# An antibody Fv against a bacterial GYD family protein

A glutamate with an arginine for a neighbour stands out on one helix of the target, a bacterial GYD family protein. The binder is an antibody Fv that meets this charged, largely helical surface. Every structure and binding verdict here comes from computation, not experiment.

Target: MPTYVTLWKYTRDGLMDMKNTPERYEAVKKIISDAGGKLLSIYGLIGEYDVITIMEMPDEKVAASTVLRICSKGRIVSRTMTALSIDDFLKITKEV

Starting Fv: VH: QVQLQESGPGLVKPSQTLSLSCTVSGGSVNDGFYTWSWIRQYPGKGLEWIGYIFDEDSIKYNPSLKSRITISQHTSENQFSLKLNSVTVADTAVYYCARREVIWGPADAFDIWGQGTMVTVSS VL: QSVLTQPPSASGSPGQSVTISCTGTSSDVEDLDNVSWYQHHPGKAPKLIISEVDKRPSGVPDRFSGSKSGNTASLTVSGLQAEDEAEYYCSSVDNNRNWVFGGGTKLTVL

In silico complex, binder last:
């Protein structure tokens, strides 16, 4: 399955609701799993972004719909990137 | 659209176990965007939150009732349930099930409630 | 011993405004940043009318408004109508993520 890296940032409204963080973590795991994906890693960040997730998803449409649904309430915004394993990335750089 | 309906016996004897079900229609009890709560209303108007379930690994109970409560999810029937052990007259109330939409979204509010079911604890 | 205190009753005439208060009495609920308000007509399901202090769900008339100052949240019903006669409950979450409710206010339309 393709790998996606998502950087998450709370909006002002989302910052007012930070005590929900444990419930949000469990919900993110379940939402990804129910979509046929797998949460590989998640970290809290210090800086411009607040959370990073690394996940496998069946395809780009499933990844996009999942991220958009999570963002749909205006509490969090995101940037999503596709990711390659370091081995696959190095194979590509050899061909340049 | 999404509707909640409580069901169970209206009369329970002291020291027995109260068992209630909440049926979800127009949605899924297994939807990861929602938690499912039990709330009761005493004679004389007090409301008390009993607990919520998200899934079998994420359940929270009101500390005042924790030793007597079991909340369970029944995905195949699209239901969740409440068991309250060792009931007394003080457990006489209207029991509501309610949905809370918000893990990544808006506030700690119950956006959908059932109509409630009256449970009387009496000999 | 409610941690959220509401007046037991309130009243107003048709067309007037009525304000119902909800005051946090414990450090566990002093912030009131996530206060919600419920309208309850006897024999019906409670209805969410305000969340997050001042946000109205879709379908709730704009004559219902919410506000907060310090440890007191307020529900204002303007342009009072007969169907507004109901019980109103505020609710918040304490520091341990337990939900608490005010004792309720019976609103009478005169």
């Amino acid at each position: 399955m393709p790998t996606y890296v998502t950087l998450w940032k709370y909006t002002r409204d989302g910052l007012m609701d930070m005590k929900n963080t444990p419930e949000r973590y469990e919900a993110v795991k379940k939402i990804i799993s129910d979509a046929g994906g797998k949460l590989l890693s998640i970290y809290g960040l210090i800086g411009e972004y607040d959370v990073i997730t690394i996940m496998e998803m069946p395809d780009e449409k499933v990844a996009a719909s999942t991220v958009l649904r999570i963002c749909s309430k205006g509490r969090i915004v995101s940037r999503t990137m596709t990711a390659l394993s370091i081995d696959d990335f190095l194979k590509i750089t050899k061909e340049v | 659209q999404v509707q909640l309906q409580e069901s169970g016996p209206g009369l329970v004897k002291p020291s027995q176990t109260l068992s209630l079900s909440c049926t979800v229609s127009g949605g899924s009890v297994n939807d990861g965007f929602y938690t499912w709560s039990w709330i009761r209303q005493y004679p004389g108007k007090g409301l008390e939150w009993i607990g919520y379930i998200f899934d079998e690994d994420s359940i929270k109970y009101n500390p005042s009732l924790k030793s007597r409560i079991t909340i369970s999810q029944h995905t195949s029937e699209n239901q969740f349930s409440l068991k309250l052990n060792s009931v007394t007259v003080a457990d006489t109330a209207v029991y509501y099930c309610a949905r809370r939409e918000v893990i990544w979204g808006p506030a700690d509010a119950f956006d959908i409630w059932g109509q409630g079911t009256m449970v009387t604890v009496s000999s | 011993q409610s941690v959220l205190t509401q007046p037991p009753s309130a009243s107003g005439s048709p067309g007037q405004s009525v304000t119902i208060s909800c005051t946090g009495t414990s450090s566990d609920v002093e912030d009131l940043d996530n206060v919600s308000w419920y309208q309850h007509h006897p024999g019906k399901a409670p209805k969410l009318i305000i969340s997050e202090v001042d946000k109205r769900p879709s379908g709730v008339p704009d004559r219902f408004s919410g506000s907060k100052s310090g440890n007191t949240a307020s529900l204002t019903v303007s342009g009072l109508q007969a169907e507004d006669e109901a019980e109103y409950y505020c609710s918040s979450v304490d520091n341990n993520r337990n939900w608490v409710f005010g004792g309720g206010t019976k609103l009478t339309v005169l």

Numbering is sequential along each chain. Each mutant is built on and compared with the parent, the best design so far.

## CDR-H1 and the target's R69

We begin with heavy-chain F33Q+A107D. F33 rests against the target's I31, R69 and I70, while A107 in CDR-H3 has no lasting contact. Next to the parent, this mutant is predicted to bind worse. It cannot be placed reliably on the target. Losing a nonpolar ring may be responsible, but so may the added charge.

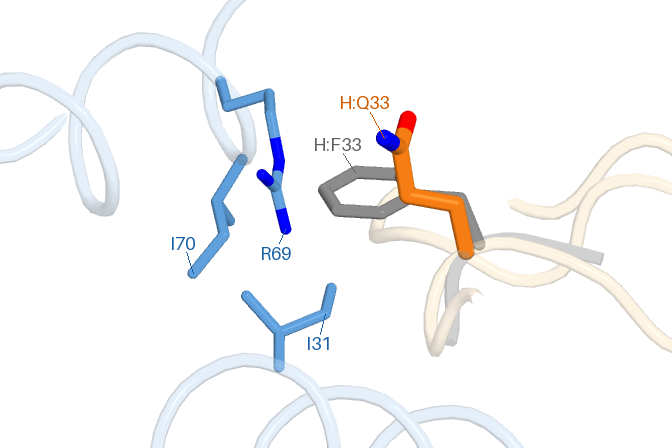
Heavy-chain F33Q near the target's I31, R69 and I70, with the old side chain gray, the new one orange and target residues blue. Here and below, any dashes link polar atoms that lie close in one sampled model; the text goes by what most predictions agree on, which may be fewer bonds.

Heavy-chain D31W replaces an aspartate that forms a salt bridge with the target's R69. The modelled binding is looser. No dependable pose emerges, though a bulky, neutral indole presumably cannot stand in for the charge pair.

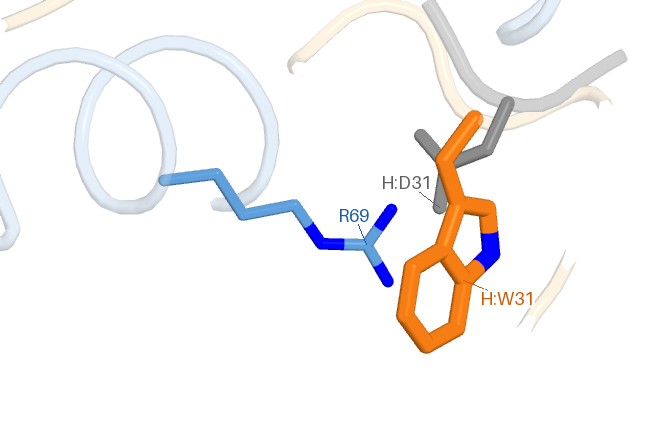
Heavy-chain D31W beside the target's R69.

## CDR-H3 and its surroundings

Heavy-chain D108N changes a residue that only grazes the target's N20. The computed verdict is improved binding, and this mutant becomes the parent. N108 hydrogen-bonds to the target's D17. The heavy-chain V102 backbone also gains a hydrogen bond to target N20, and light-chain K55 pairs with target D13. An amide probably suits this spot because it can donate a hydrogen bond to a carboxylate that aspartate would repel.

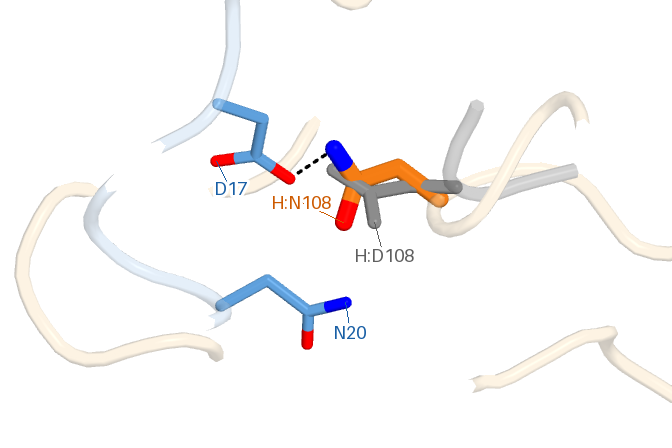
Heavy-chain D108N with the target's D17 and N20.

Heavy-chain R100E reverses the charge of an arginine paired with the target's E23, the glutamate we started from. Relative to the parent, the predicted interaction is far weaker. The complex has no trustworthy pose. The likely cause is that attraction turns into repulsion.

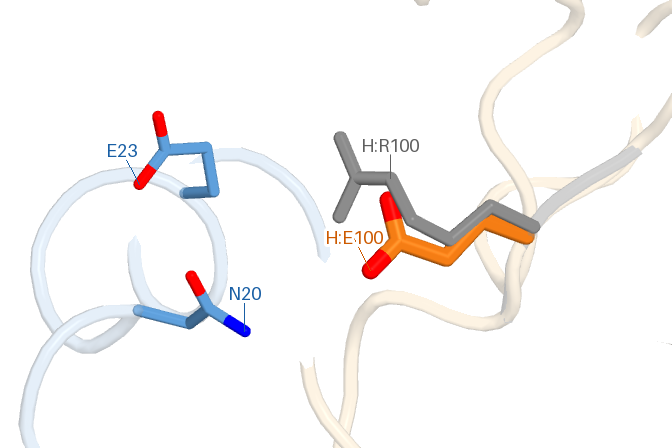
Heavy-chain R100E with the target's N20 and E23.

In heavy-chain S58R+W104G, the CDR-H2 serine hardly reaches the target's E26. The tryptophan lies against target Y10, R24, I70, R75 and I76 and hydrogen-bonds to the I70 backbone. This mutant is predicted to outperform the parent by a wide margin, and both replacements are kept.

R58 lies along target E26 and forms a salt bridge with it, while G104 makes little contact. Heavy-chain P106 and A107 settle against target R75 and N20, respectively, although the heavy-chain I103 backbone loses its bond to target R24. The new charge pair may help, and so may a loop freed of bulk, but this mutant cannot separate the two.

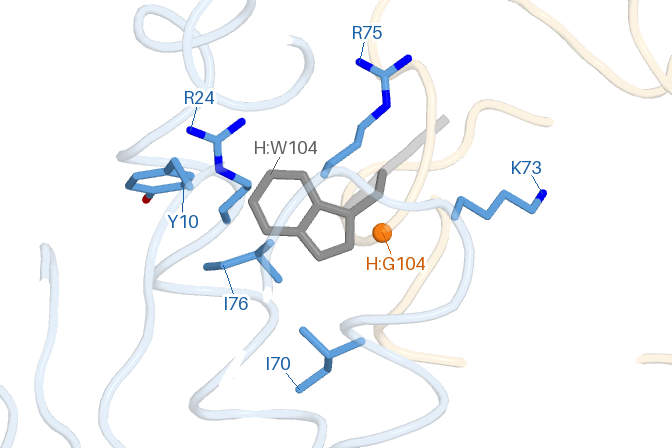
Heavy-chain W104G among the target's Y10, R24, I70, K73, R75 and I76.

Heavy-chain P106D replaces the proline now resting on the target's R75. The mutant is expected to be a weaker binder. D106 scarcely meets that arginine and forms no salt bridge, and heavy-chain E101 stops packing against target K73. Proline's rigidity may help shape the loop, and an opposite charge nearby does not guarantee an ion pair.

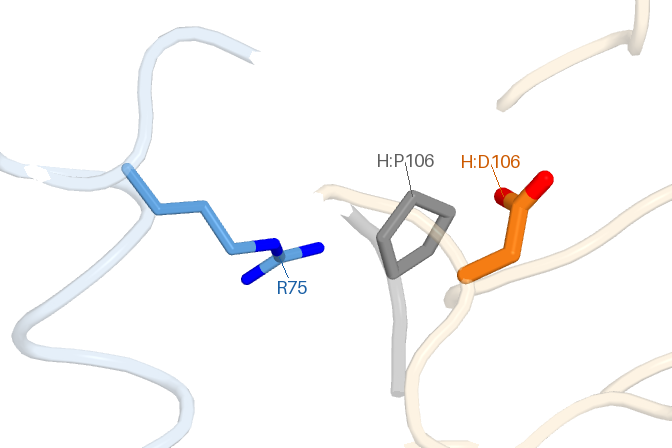
Heavy-chain P106D beside the target's R75.

## CDR-H1 and CDR-H2 along the K30 helix

Heavy-chain G32N+F33I changes a glycine that skims the target's A27, K30 and I31, and the ring lying on target I31, R69 and I70. Next to the parent, it is predicted to bind much worse. N32 packs against target K30 and I31 and hydrogen-bonds to D34 and R69, but I33 makes only faint contact. The heavy-chain N30 backbone also loses its bond to target K30. Either replacement could be disturbing the loop.

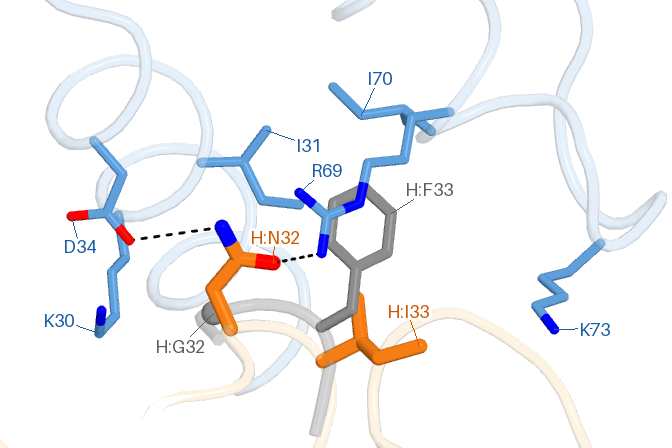
Heavy-chain G32N+F33I with the target's K30, I31, D34, R69, I70 and K73.

Heavy-chain F54L alters a CDR-H2 residue that covers the target's E26, A27 and K30. Modelled binding is tighter, so this becomes the parent. Leucine covers the same residues, while heavy-chain F33, Y52 and D55 gain packing against target K73, E23 and K30, respectively. Heavy-chain P106 lifts away from target R75. Perhaps the smaller nonpolar side chain lets its neighbours sit closer to the target.

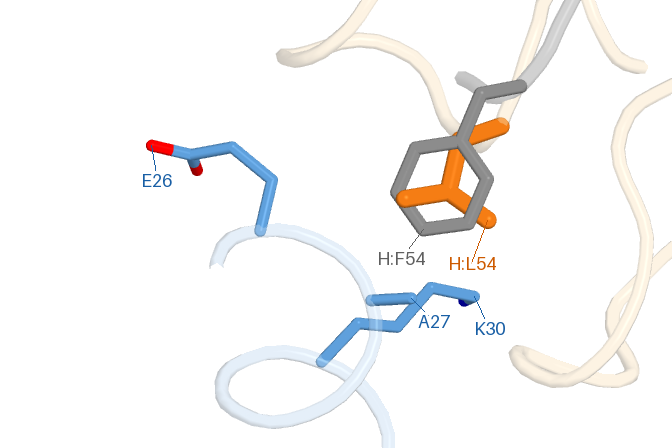
Heavy-chain F54L against the target's E26, A27 and K30.

Heavy-chain G32R puts a long side chain where glycine just brushes the target's A27, K30 and I31. The computed binding is greatly weakened. R32 packs against target K30 and I31 and forms a salt bridge with D34, yet heavy-chain N30 loses its hydrogen bonds to target K30, and heavy-chain L54 loses its packing there. As in the mutant carrying G32N, a side chain here seems to displace existing contacts.

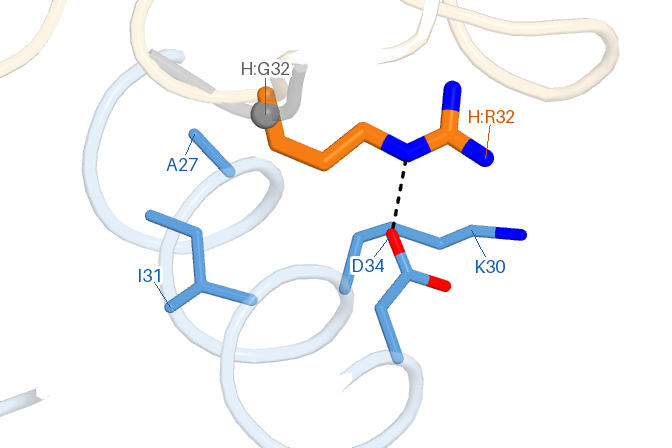
Heavy-chain G32R with the target's A27, K30, I31 and D34.

Heavy-chain F33I now appears alone, replacing a ring that spans the target's I31, R69, I70 and K73. It makes the predicted interaction much weaker. Isoleucine only grazes target I31 and R69, and the salt bridge from heavy-chain D31 to target R69 disappears. Being nonpolar is apparently not enough, and the ring's reach and flat face probably matter. This replacement could by itself account for the result with G32N+F33I.

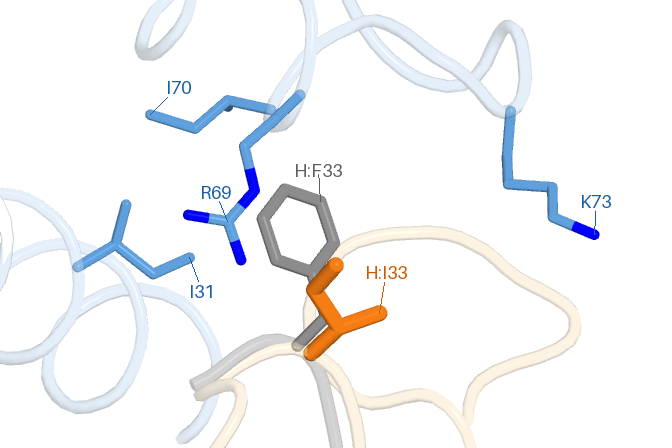
Heavy-chain F33I with the target's I31, R69, I70 and K73.

Heavy-chain D31L exchanges the partner of the target's R69 for a nonpolar residue of similar size. The mutant is predicted to underperform the parent. L31 hardly contacts target K30 or R69, and the heavy-chain N30 backbone again lets go of target K30. Together with D31W, this suggests that the lost charge matters, whatever the bulk of the substitute.

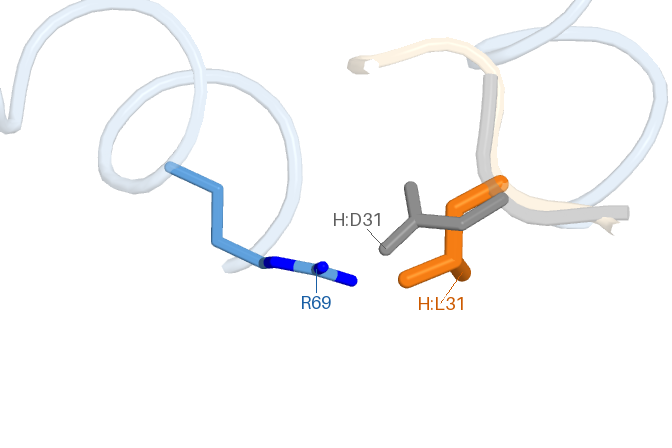
Heavy-chain D31L beside the target's R69.

## Aromatic residues near the target's E23

Heavy-chain Y52N shortens a CDR-H2 tyrosine that leans on the target's E23. It is expected to be about as effective a binder as the parent, which we retain. N52 has no persistent contact, and CDR-H3 gains some interactions while losing others. The tyrosine seems dispensable, perhaps because heavy-chain R100 and light-chain R97 already pair with that glutamate.

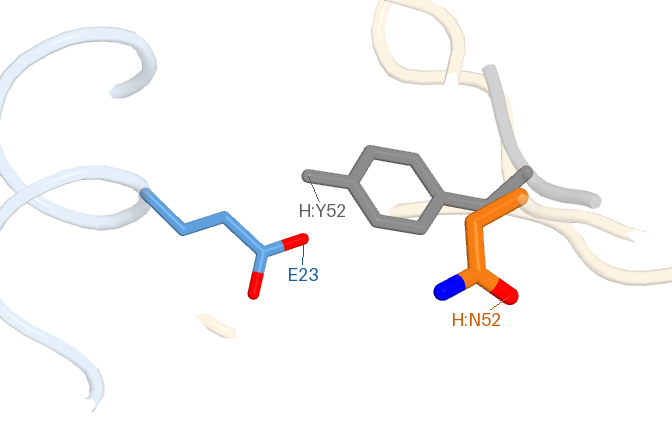
Heavy-chain Y52N beside the target's E23.

Light-chain W99T replaces a CDR-L3 tryptophan that only just reaches the target's E23. Next to the parent, it is predicted to bind about equally well, and it is not carried forward. T99 makes no steady contact, while backbone hydrogen bonds from CDR-H3 to the target rearrange. The ring probably contributes little directly.

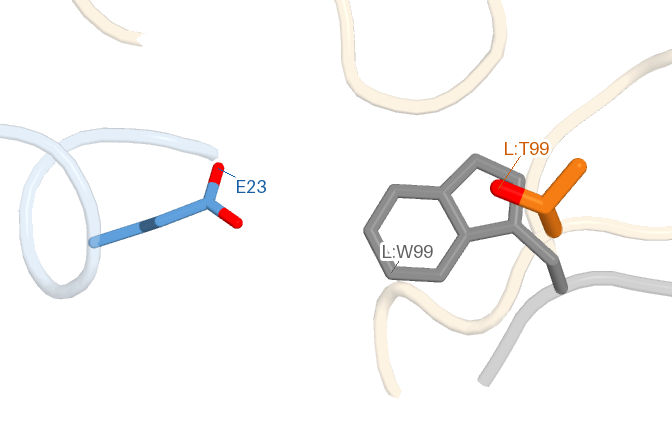
Light-chain W99T beside the target's E23.

## Across the heavy-chain loops

In heavy-chain N30L+L54R, the asparagine hydrogen-bonds to the target's K30 through both backbone and side chain, and the leucine covers target E26, A27 and K30. Modelled binding is far looser. L30 merely skims target D34. R54 forms a salt bridge with target E26, but heavy-chain R58 loses its packing there and heavy-chain D55 loses its salt bridge to target K30. The lost hydrogen bonds, or arginines competing for one glutamate, could explain the drop.

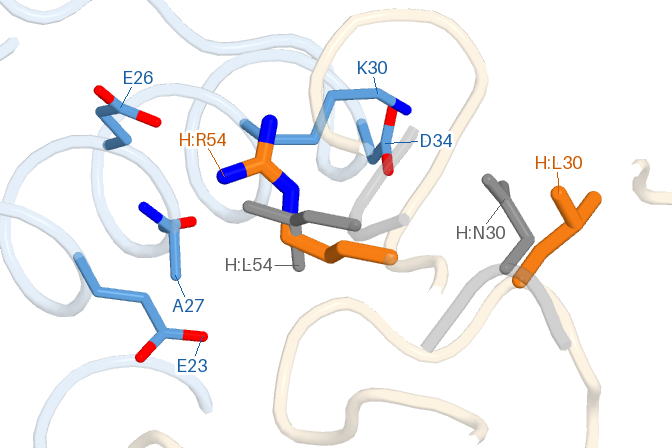
Heavy-chain N30L+L54R with the target's E23, E26, A27, K30 and D34.

Heavy-chain D31Q+G104Y changes the aspartate paired with the target's R69 and a glycine in light contact with target K73 and R75. The computed verdict is sharply weakened binding. Q31 loses the salt bridge, while Y104 fills much of the old tryptophan site, against target Y10, R24, I70 and I76. That packing evidently does not rescue the mutant, though we cannot tell whether it does harm.

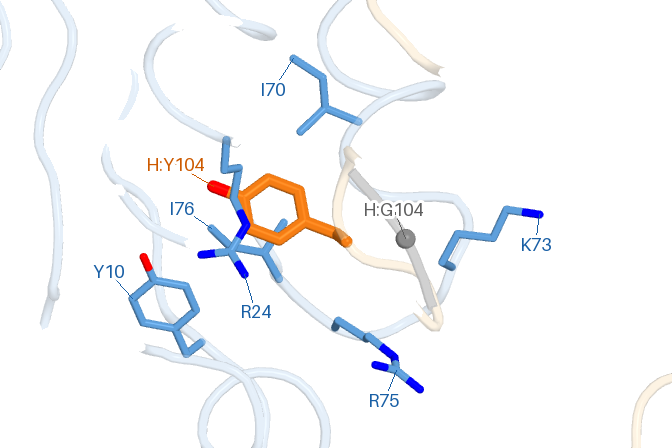
Heavy-chain G104Y among the target's Y10, R24, I70, K73, R75 and I76.

Heavy-chain V102P replaces a CDR-H3 valine that sits on the target's E23 and A27 and hydrogen-bonds to target N20 through its backbone. The predicted interaction becomes far weaker. No reliable pose is found. Proline lacks an amide hydrogen and restricts the backbone, so it may disrupt both hydrogen bonding and loop shape.

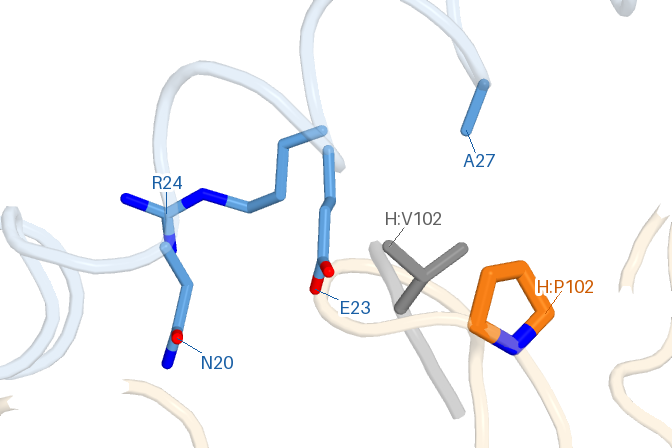
Heavy-chain V102P with the target's N20, E23, R24 and A27.

Heavy-chain D31P+R58L changes the partner of the target's R69 and the arginine paired with target E26. That arginine also bonds to the E26 backbone, rests on target K30 and lies near the like-charged K29. The mutant is predicted to fall far short of the parent. P31 has only glancing contacts, and L58 packs against target E23 and E26. Both salt bridges are gone, and heavy-chain D57 now lies close to target E26, acid against acid. Either replacement may contribute.

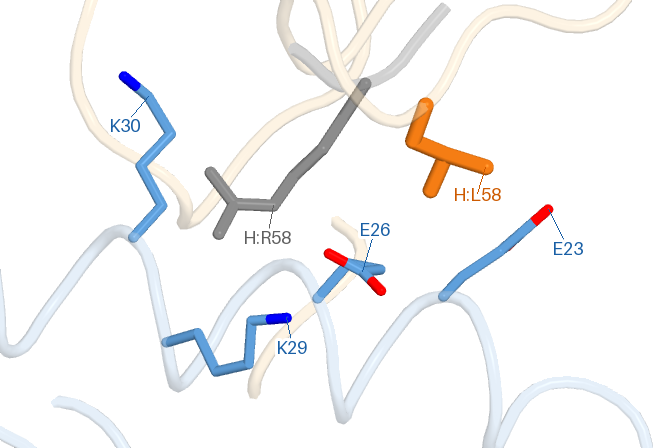
Heavy-chain R58L with the target's E23, E26, K29 and K30.

Heavy-chain R58E reverses the charge of that same partner of the target's E26, with no other change. It is expected to be a weaker binder than the parent. E58 still lies against target E26, now as a like charge, and heavy-chain D55 loses its salt bridge to target K30. Pairing with the glutamate apparently matters more than avoiding the target's K29.

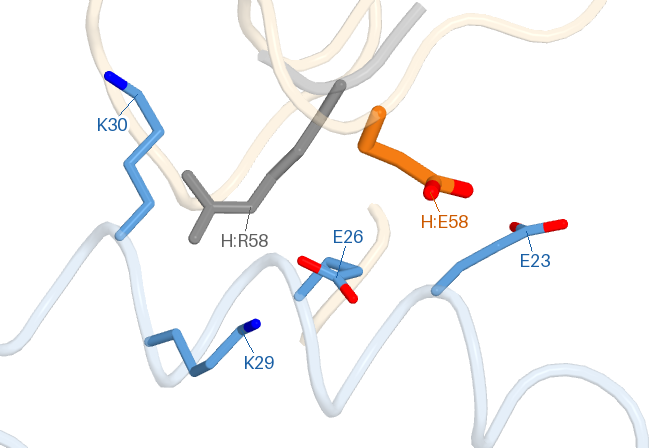
Heavy-chain R58E with the target's E23, E26, K29 and K30.

## The whole interface

The best design carries heavy-chain F54L+S58R+W104G+D108N. It is predicted to bind far better than the starting Fv, and its interface is modelled with confidence.

Final Fv: VH: QVQLQESGPGLVKPSQTLSLSCTVSGGSVNDGFYTWSWIRQYPGKGLEWIGYILDEDRIKYNPSLKSRITISQHTSENQFSLKLNSVTVADTAVYYCARREVIGGPANAFDIWGQGTMVTVSS VL: QSVLTQPPSASGSPGQSVTISCTGTSSDVEDLDNVSWYQHHPGKAPKLIISEVDKRPSGVPDRFSGSKSGNTASLTVSGLQAEDEAEYYCSSVDNNRNWVFGGGTKLTVL

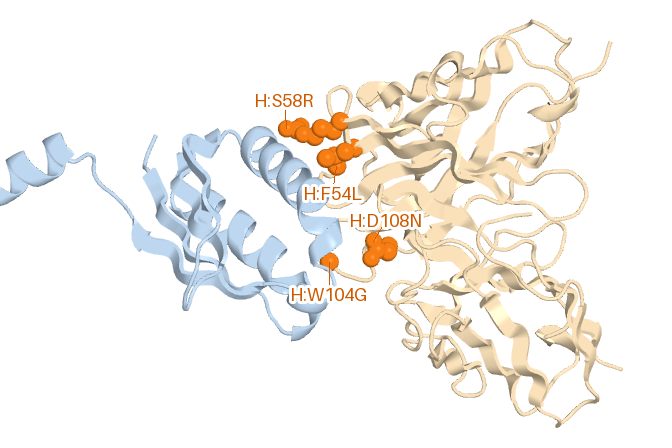
The final complex, with the target pale blue, the binder pale orange and side chains that differ from the start as orange spheres.

The predictions favor charges matched to individual target residues: heavy-chain R100 for E23, heavy-chain R58 for E26 and heavy-chain D31 for R69. Near the target's D17, they prefer neutral heavy-chain N108 to an acid. Salt bridges from heavy-chain D55 and E101 and light-chain D31, E52 and R97 complete the modelled pattern, though no mutant tests them.

For packing, they favor a phenyl ring at heavy-chain 33 over the target's I31 and I70, and leucine at heavy-chain 54 over the target's A27. In the heavy-chain loops, G32, V102 and P106 are best kept. So are N30 and G104, on weaker evidence, since they change only in double mutants. Heavy-chain Y52 and light-chain W99 each tolerate a small polar substitute.

The changes to avoid are acids facing the target's E23 or E26, proline at heavy-chain 102, and added bulk at heavy-chain 32, where new contacts appear to cost existing ones.